Editing a minibinder against a bacterial protein-tyrosine-phosphatase

The target was a bacterial protein-tyrosine-phosphatase with this sequence: MASVLFVCMGNICRSPTAQGVFERLVEREGLEGEIRADSAGTGSWHVGEPPDRRAQESARRRGIDLSGQRARQLEPEDFERFDYVVVMDRENYRNVLAMCPPEHREKVRLLMEYAPETGVSEVPDPYFGGPDGFERVLDLVEEAAEGLLDEIRAGGGDDGR

The starting binder had this sequence: VNLDEVDTDELTPAERRVRFLIRMIYWALDKAGREELAEEALEIGRERLLRMVERDQAERARQ

Folding the sequences together gives this model.
Amino acid sequence: MASVLFVCMGNICRSPTAQGVFERLVEREGLEGEIRADSAGTGSWHVGEPPDRRAQESARRRGIDLSGQRARQLEPEDFERFDYVVVMDRENYRNVLAMCPPEHREKVRLLMEYAPETGVSEVPDPYFGGPDGFERVLDLVEEAAEGLLDEIRAGGGDDGR
Amino acid sequence: VNLDEVDTDELTPAERRVRFLIRMIYWALDKAGREELAEEALEIGRERLLRMVERDQAERARQ
């Protein structure tokens, strides 16, 4: 069972969207019994809240239902529980590494590293992307989710099999 | 300057604080059922942050 944790600041916009997109892709590939996903935030401001209504609306237009998710804060135990810790931007990266044990730091990567062909290195905060910001997040996440799945299916790098 | 294209490492601490406050104002207004006001506040805040970033970058270029 491979496990993926998506992380942004609040866990109401970017990381819930990434989780929903990735879970839809996993389901489409028939891998629900082999791959699981979750999401968390580096901050606590939104703990217990559903995803942002705009994130839910944009995802819903693509057939993705985020409404069952609830924000939670990233915990140190998550670095043991997850094989991949995938962050949205460099601010997330620094905040996650500040609490990450040294032996788990290789688990932490930027989401867009899995879609280098986009030329984009961060998933932008949709609050600042204007009316299309949530659609842009979905576009980027969908591309990167495919690359991430390919990485996991290749055995998480060198699986030794 | 498009804020979407600015690397988060390129923002100053003050710019990051302003960005965070804009998010919190939107969130508070939206939770209060003031959706139209929340959207207006976000639009104004985004424009003000962009001008702040541009001003700060121009000042650094003169130094």
């Amino acid at each position: 069972m491979a496990s993926v944790l998506f992380v942004c600041m609040g866990n109401i916009c970017r990381s819930p969207t990434a989780q929903g997109v990735f879970e839809r892709l996993v389901e489409r590939e028939g891998l629900e019994g082999e791959i699981r996903a979750d999401s968390a935030g580096t901050g606590s401001w939104h703990v217990g809240e559903p995803p942002d209504r705009r994130a839910q609306e944009s995802a819903r237009r693509r057939g993705i239902d985020l409404s069952g998710q609830r924000a939670r804060q990233l915990e140190p135990e998550d670095f043991e529980r997850f094989d991949y810790v995938v962050v949205m931007d460099r601010e997330n990266y620094r905040n996650v590494l500040a609490m990450c044990p040294p032996e788990h730091r290789e688990k932490v990567r930027l989401l867009m590293e899995y879609a280098p062909e986009t030329g984009v290195s961060e998933v932008p905060d949709p609050y600042f992307g204007g009316p299309d910001g949530f659609e842009r997040v979905l576009d980027l996440v969908e591309e990167a989710a495919e690359g991430l799945l390919d990485e996991i299916r290749a055995g998480g790098g060198d699986d030794g099999r | 300057v498009n804020l979407d294209e600015v690397d988060t490492d390129e923002l100053t601490p003050a710019e990051r604080r302003v960005r965070f406050l804009i998010r919190m104002i939107y969130w508070a207004l939206d939770k209060a059922g003031r959706e139209e006001l929340a959207e207006e506040a976000l639009e104004i805040g985004r424009e003000r942050l962009l001008r702040m970033v541009e001003r700060d970058q121009a000042e650094r270029a003169r130094q």

Every structure and outcome described here came from computation, and none was measured in a laboratory.

1. The first candidate, R19I/D30Y, was predicted to diminish binding relative to its parent, the starting design. Binder R19 had formed a salt bridge with target E91 and rested against target F128, while binder D30 had paired with target R53. Both edits removed a charge from helix 1, and the binder could no longer be placed reliably. Either loss could have been responsible, and neither edit was kept.

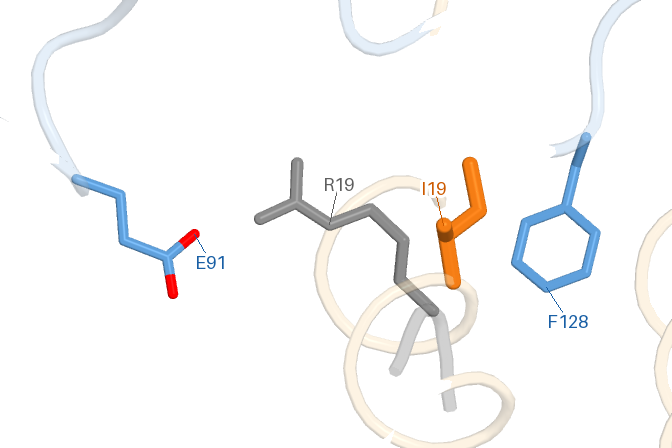
R19I is shown beside target E91 and F128, with the old side chain in gray, the new one in orange and the target's residues in blue. In every panel, a dashed line is a polar contact in that particular model; the text counts only contacts that most of the models share.

2. R19V on its own was computed to be unfavorable. The model settled on no clear arrangement of the complex, so the parent stayed. Valine is short, uncharged and a poor helix former, and it probably could not reach target E91 or F128 as arginine had.

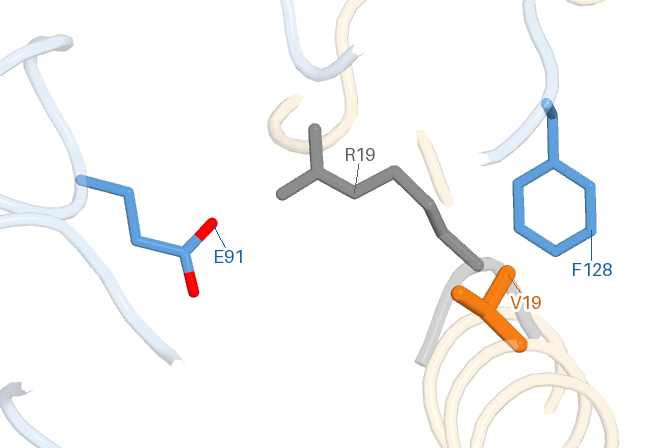
R19V is shown with target E91 and F128.

3. W27V, further along helix 1, was predicted to be damaging. The binder's tryptophan had hydrogen-bonded to target H46 and lain against both H46 and E49. With valine the binding geometry became uncertain, plausibly because a broad ring and its hydrogen bond were gone with nothing to compensate. The edit was dropped.

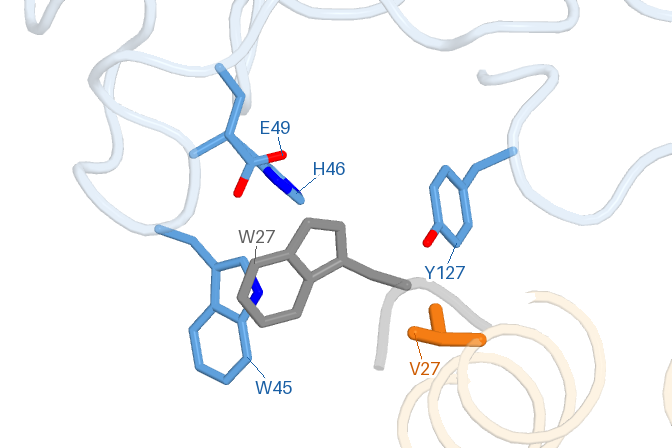
W27V is shown among target W45, H46, E49 and Y127.

4. R23L/W27F was expected to reduce affinity and was set aside. In the parent, binder R23 had made a salt bridge with target D125 and touched target M9, Y127 and F128, despite lying near the like charge of target R14. Leucine could not supply that bridge, nor phenylalanine the hydrogen bond to target H46. No dependable pose emerged, and the effects of the two edits could not be separated.

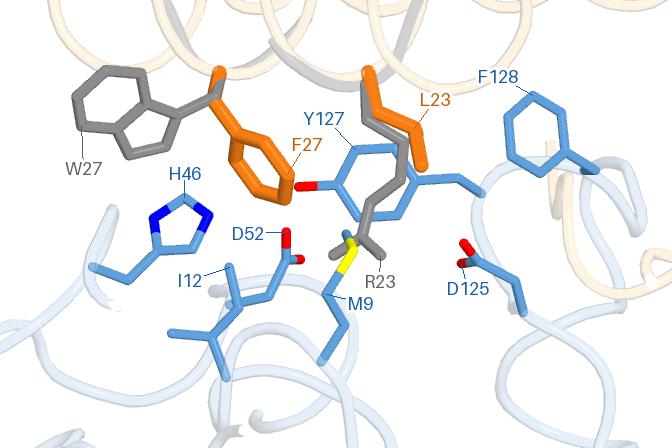
R23L/W27F is laid onto the parent's pose, near target M9, H46, D125, Y127 and F128.

5. L42D, in helix 2, was computed to be unfavorable. The binder's leucine had only grazed target R54 and Y127, so its contacts did little to explain why the model became unsure of the complex. Aspartate may have disturbed the helix or the binder's own packing. Leucine was retained.

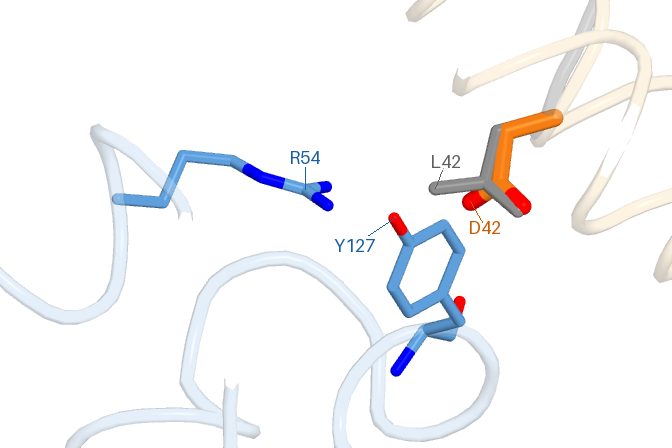
L42D is laid onto the parent's pose beside target R54 and Y127.

6. The candidate D30N/E39I was predicted to diminish binding. It neutralized binder D30, a salt-bridge partner of target R53, and binder E39, which had brushed target R54 from helix 2. The complex was left poorly defined, perhaps because these neighboring arginines needed negative charge opposite them. Both edits were discarded.

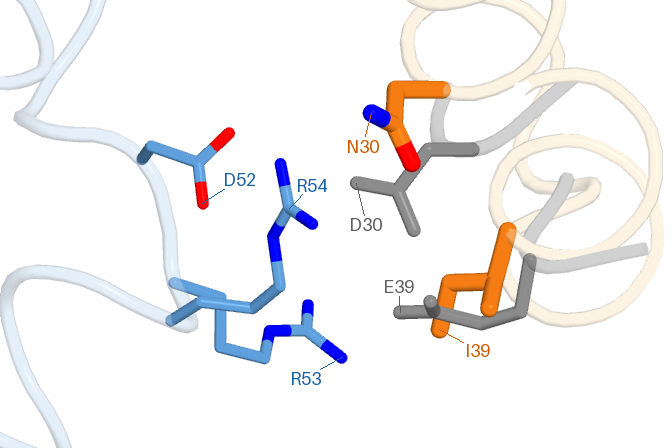
D30N/E39I is shown with target D52, R53 and R54.

7. Together, T8Y/R19V/E35R were predicted to be damaging, and the parent stood. T8, in the binder's N-terminal loop, had hydrogen-bonded to target E122 and the backbone of target E91, in a space that tyrosine may have crowded. Binder E35 had paired with target R53, so arginine there could have brought repulsion. No trustworthy placement was found, and since R19V had already fared poorly alone, the cost of the other edits remained unknown.

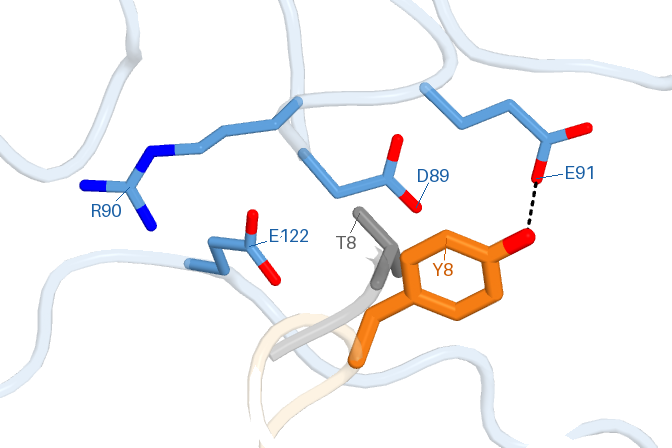
T8Y is shown among target D89, R90, E91 and E122.

8. D4M/D7E, both in the N-terminal loop, were predicted to boost binding greatly. Binder D4 had touched target P124 and G129 and formed a salt bridge with target R136. Methionine gave up the bridge but spread across target P124, P126, F128, G129, G133 and R136, where prolines, glycines and an aromatic ring offered a likely home for a flexible, nonpolar chain. Binder E7 preserved the salt bridge to target R90 and added a hydrogen bond to target S121, though it remained near the like-charged target E122. Binder T8 meanwhile shifted its packing from target D89 to E91 and lost its bond to the E91 backbone. This candidate became the parent.

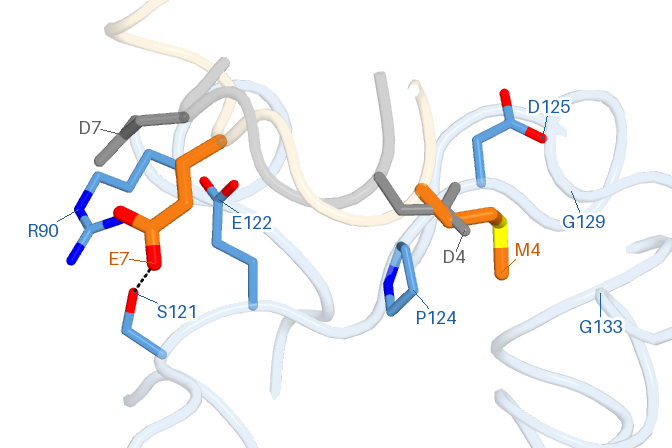
D4M/D7E is shown with target R90, S121, E122, P124, G129 and G133.

9. On this new parent, D30N was computed to be strongly unfavorable. Asparagine nearly matches aspartate in shape but lacks the charge for a salt bridge to target R53, and with it the binder had no well-defined position. Such a large effect from so small an edit suggested that the charge itself mattered. Binder D30 stayed.

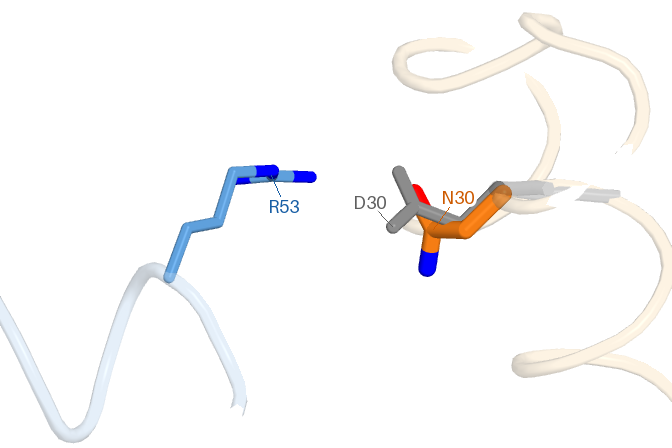
D30N is laid onto the parent's pose opposite target R53.

10. M24E, in helix 1, was expected to enhance affinity. The binder's methionine had leaned on target W45, whereas glutamate lay against target H46 and hydrogen-bonded to it, probably a better match for that polar ring. Elsewhere, binder R16 took over the salt bridge to target E91 from binder R19, binder W27 gained a hydrogen bond to target E49, and binder M4 reached target D125. The edit was carried forward into the parent.

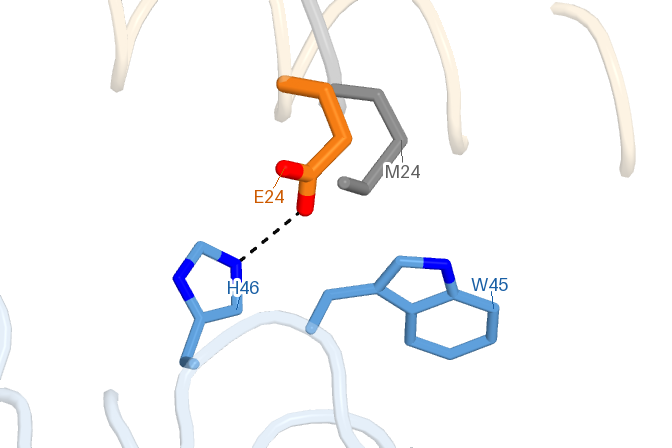
M24E is shown beside target W45 and H46.

11. The loop edit T8S was predicted to be damaging. Serine preserved the hydrogen bonds to target E122, but where threonine had nestled against target R90 and E91, it bonded to their backbone instead. Binder R19 also regained its bridge to target E91. The added polar contacts thus brought no net benefit, possibly because threonine's methyl group had filled space or steadied the loop. Threonine was kept.

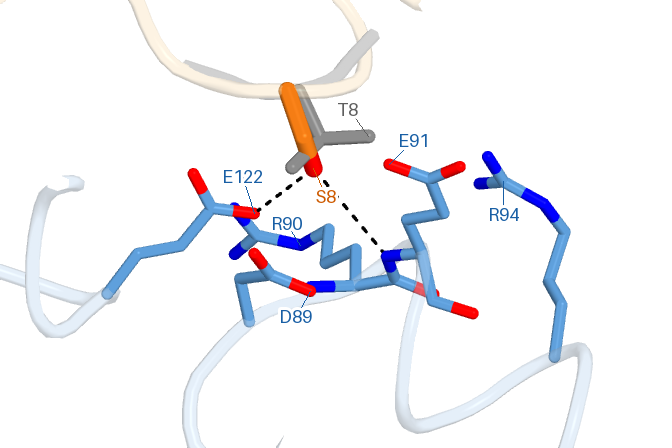
T8S is shown among target D89, R90, E91, R94 and E122.

12. E35Y, in helix 2, was predicted to be tolerated, with essentially no change. The binder's glutamate had both touched target R53 and formed a salt bridge with it, while tyrosine kept only the packing. Binder W27 also lost its hydrogen bond to target E49. An aromatic ring can sit well against arginine, which may have offset the lost charge. With no gain, the parent remained as it was.

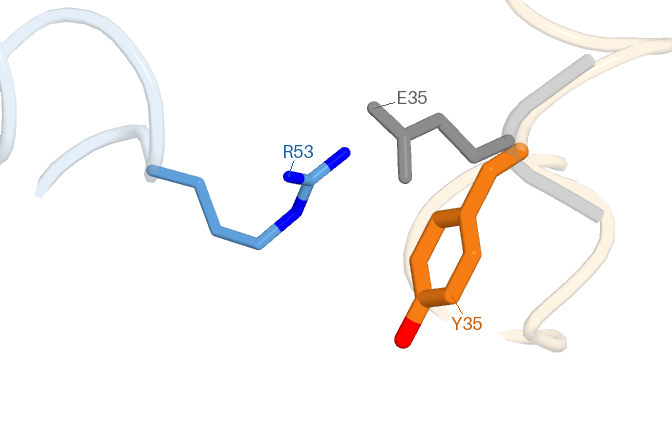
E35Y is shown next to target R53.

13. The reversion M4D was computed to be unfavorable. Aspartate recovered its salt bridge to target R136 but withdrew from target D125, P126, F128 and G133, and binder E5 lost its own bridge to R136. Because binder E7 was still present, this candidate isolated a benefit of methionine, most likely its wider coverage of the target surface. Methionine stayed.

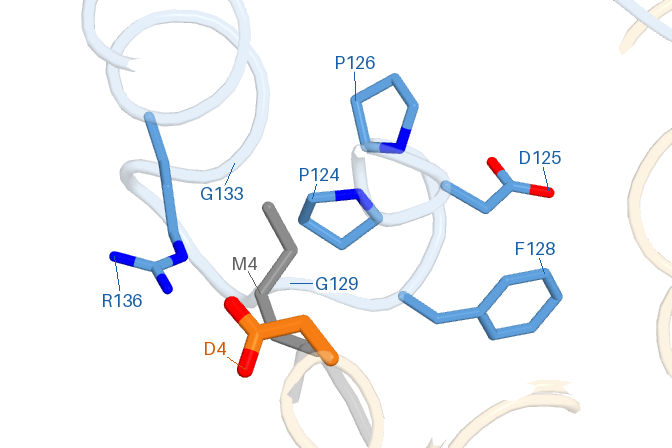
M4D is shown with target P124, D125, P126, F128, G129, G133 and R136.

14. F20Y, in helix 1, was expected to reduce affinity. The binder's phenylalanine had contacted target M9 and W45, but tyrosine held only M9. Binder R16 lost its bridge to target E91, although binder W27 picked up target W45 and Y127. The added hydroxyl seemed ill suited to this nonpolar spot, and the edit was dropped.

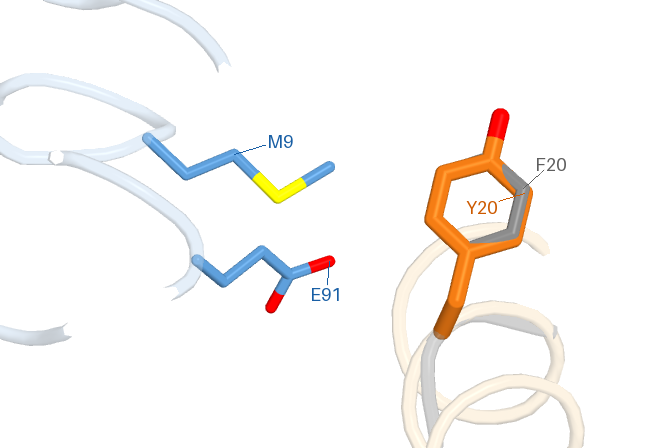
F20Y is shown near target M9 and E91, with the parent laid onto the candidate's pose.

15. L3F/M4F/E35Q was predicted to diminish binding sharply. Binder position 3 touched target F128 with either side chain, but phenylalanine at position 4 missed target D125, P126 and G133, perhaps being too rigid to follow the surface. Binder Q35 lost the salt bridge to target R53 and scarcely reached it, and the bridge from binder E5 to target R136 also disappeared. No single edit could be blamed, and none was kept.

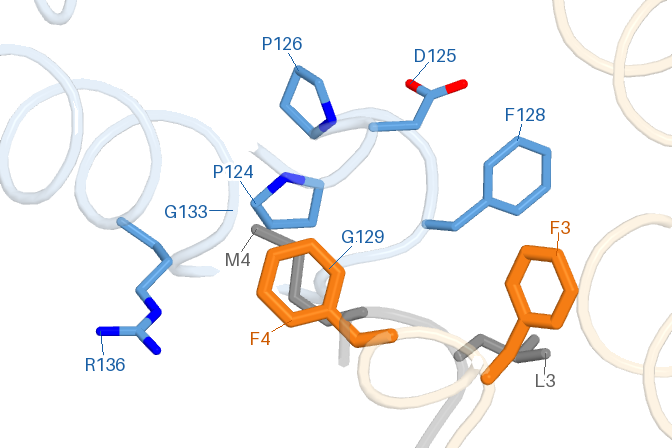
L3F/M4F is shown with target P124, D125, P126, F128, G129, G133 and R136.

16. W27I/K31R/E35Y was predicted to be advantageous. Binder I27 retained tryptophan's contacts with target I12 and H46 but let go of target E49 and D52. One helical turn away, binder R31 kept lysine's salt bridge to target E49, also lay against that residue, and hydrogen-bonded to the backbone of target P50. Binder Y35 again rested on target R53 without a bridge, while binder R23 lost touch with target F128. Since E35Y alone had been neutral, the gain probably involved the other edits, with arginine perhaps compensating for the smaller residue at position 27. All three were carried forward.

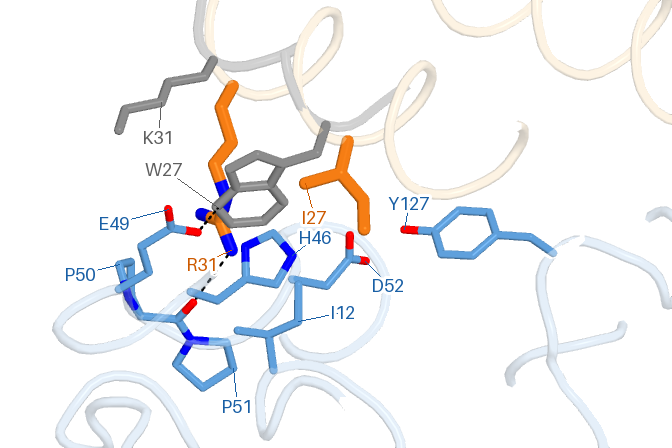
W27I/K31R is shown among target I12, H46, E49, P50 and D52.

That candidate was the best design overall. It carried D4M/D7E/M24E/W27I/K31R/E35Y and was computed to be far more favorable than the start. Its sequence was: VNLMEVETDELTPAERRVRFLIREIYIALDRAGRYELAEEALEIGRERLLRMVERDQAERARQ

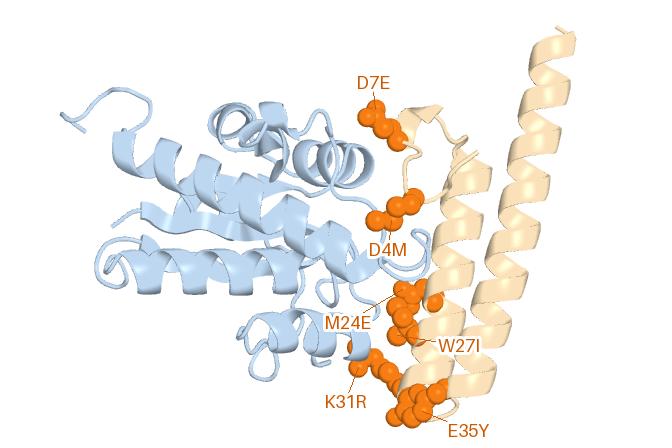
The whole final complex is shown with the target in pale blue, the binder in pale orange and the side chains that differ from the start as orange spheres.

In the binder's N-terminal loop, the predictions favored flexible, nonpolar methionine at position 4, spread over the surface around target P124, P126 and F128, and threonine at position 8 against target E91 and E122. Acidic residues at binder positions 5, 7 and 9 met target R136, R90 and R94, respectively.

Along the binder's helices, they favored phenylalanine at 20 against target M9 and W45, glutamate at 24 for target H46, and especially a negative charge at 30 for target R53. Arginine was preferred at 19, beside target F128, and binder R23 remained paired with target D125, though it was never edited alone. Isoleucine at 27 and arginine at 31 were supported only in combination, alongside tyrosine at 35, where glutamate had earlier served equally well.

The predictions argued against neutralizing binder D30, placing aspartate at 4 or 42, and introducing valine alone at 19 or 27. They also disfavored serine at 8 and tyrosine at 20, where even a missing methyl or an extra hydroxyl was expected to reduce affinity.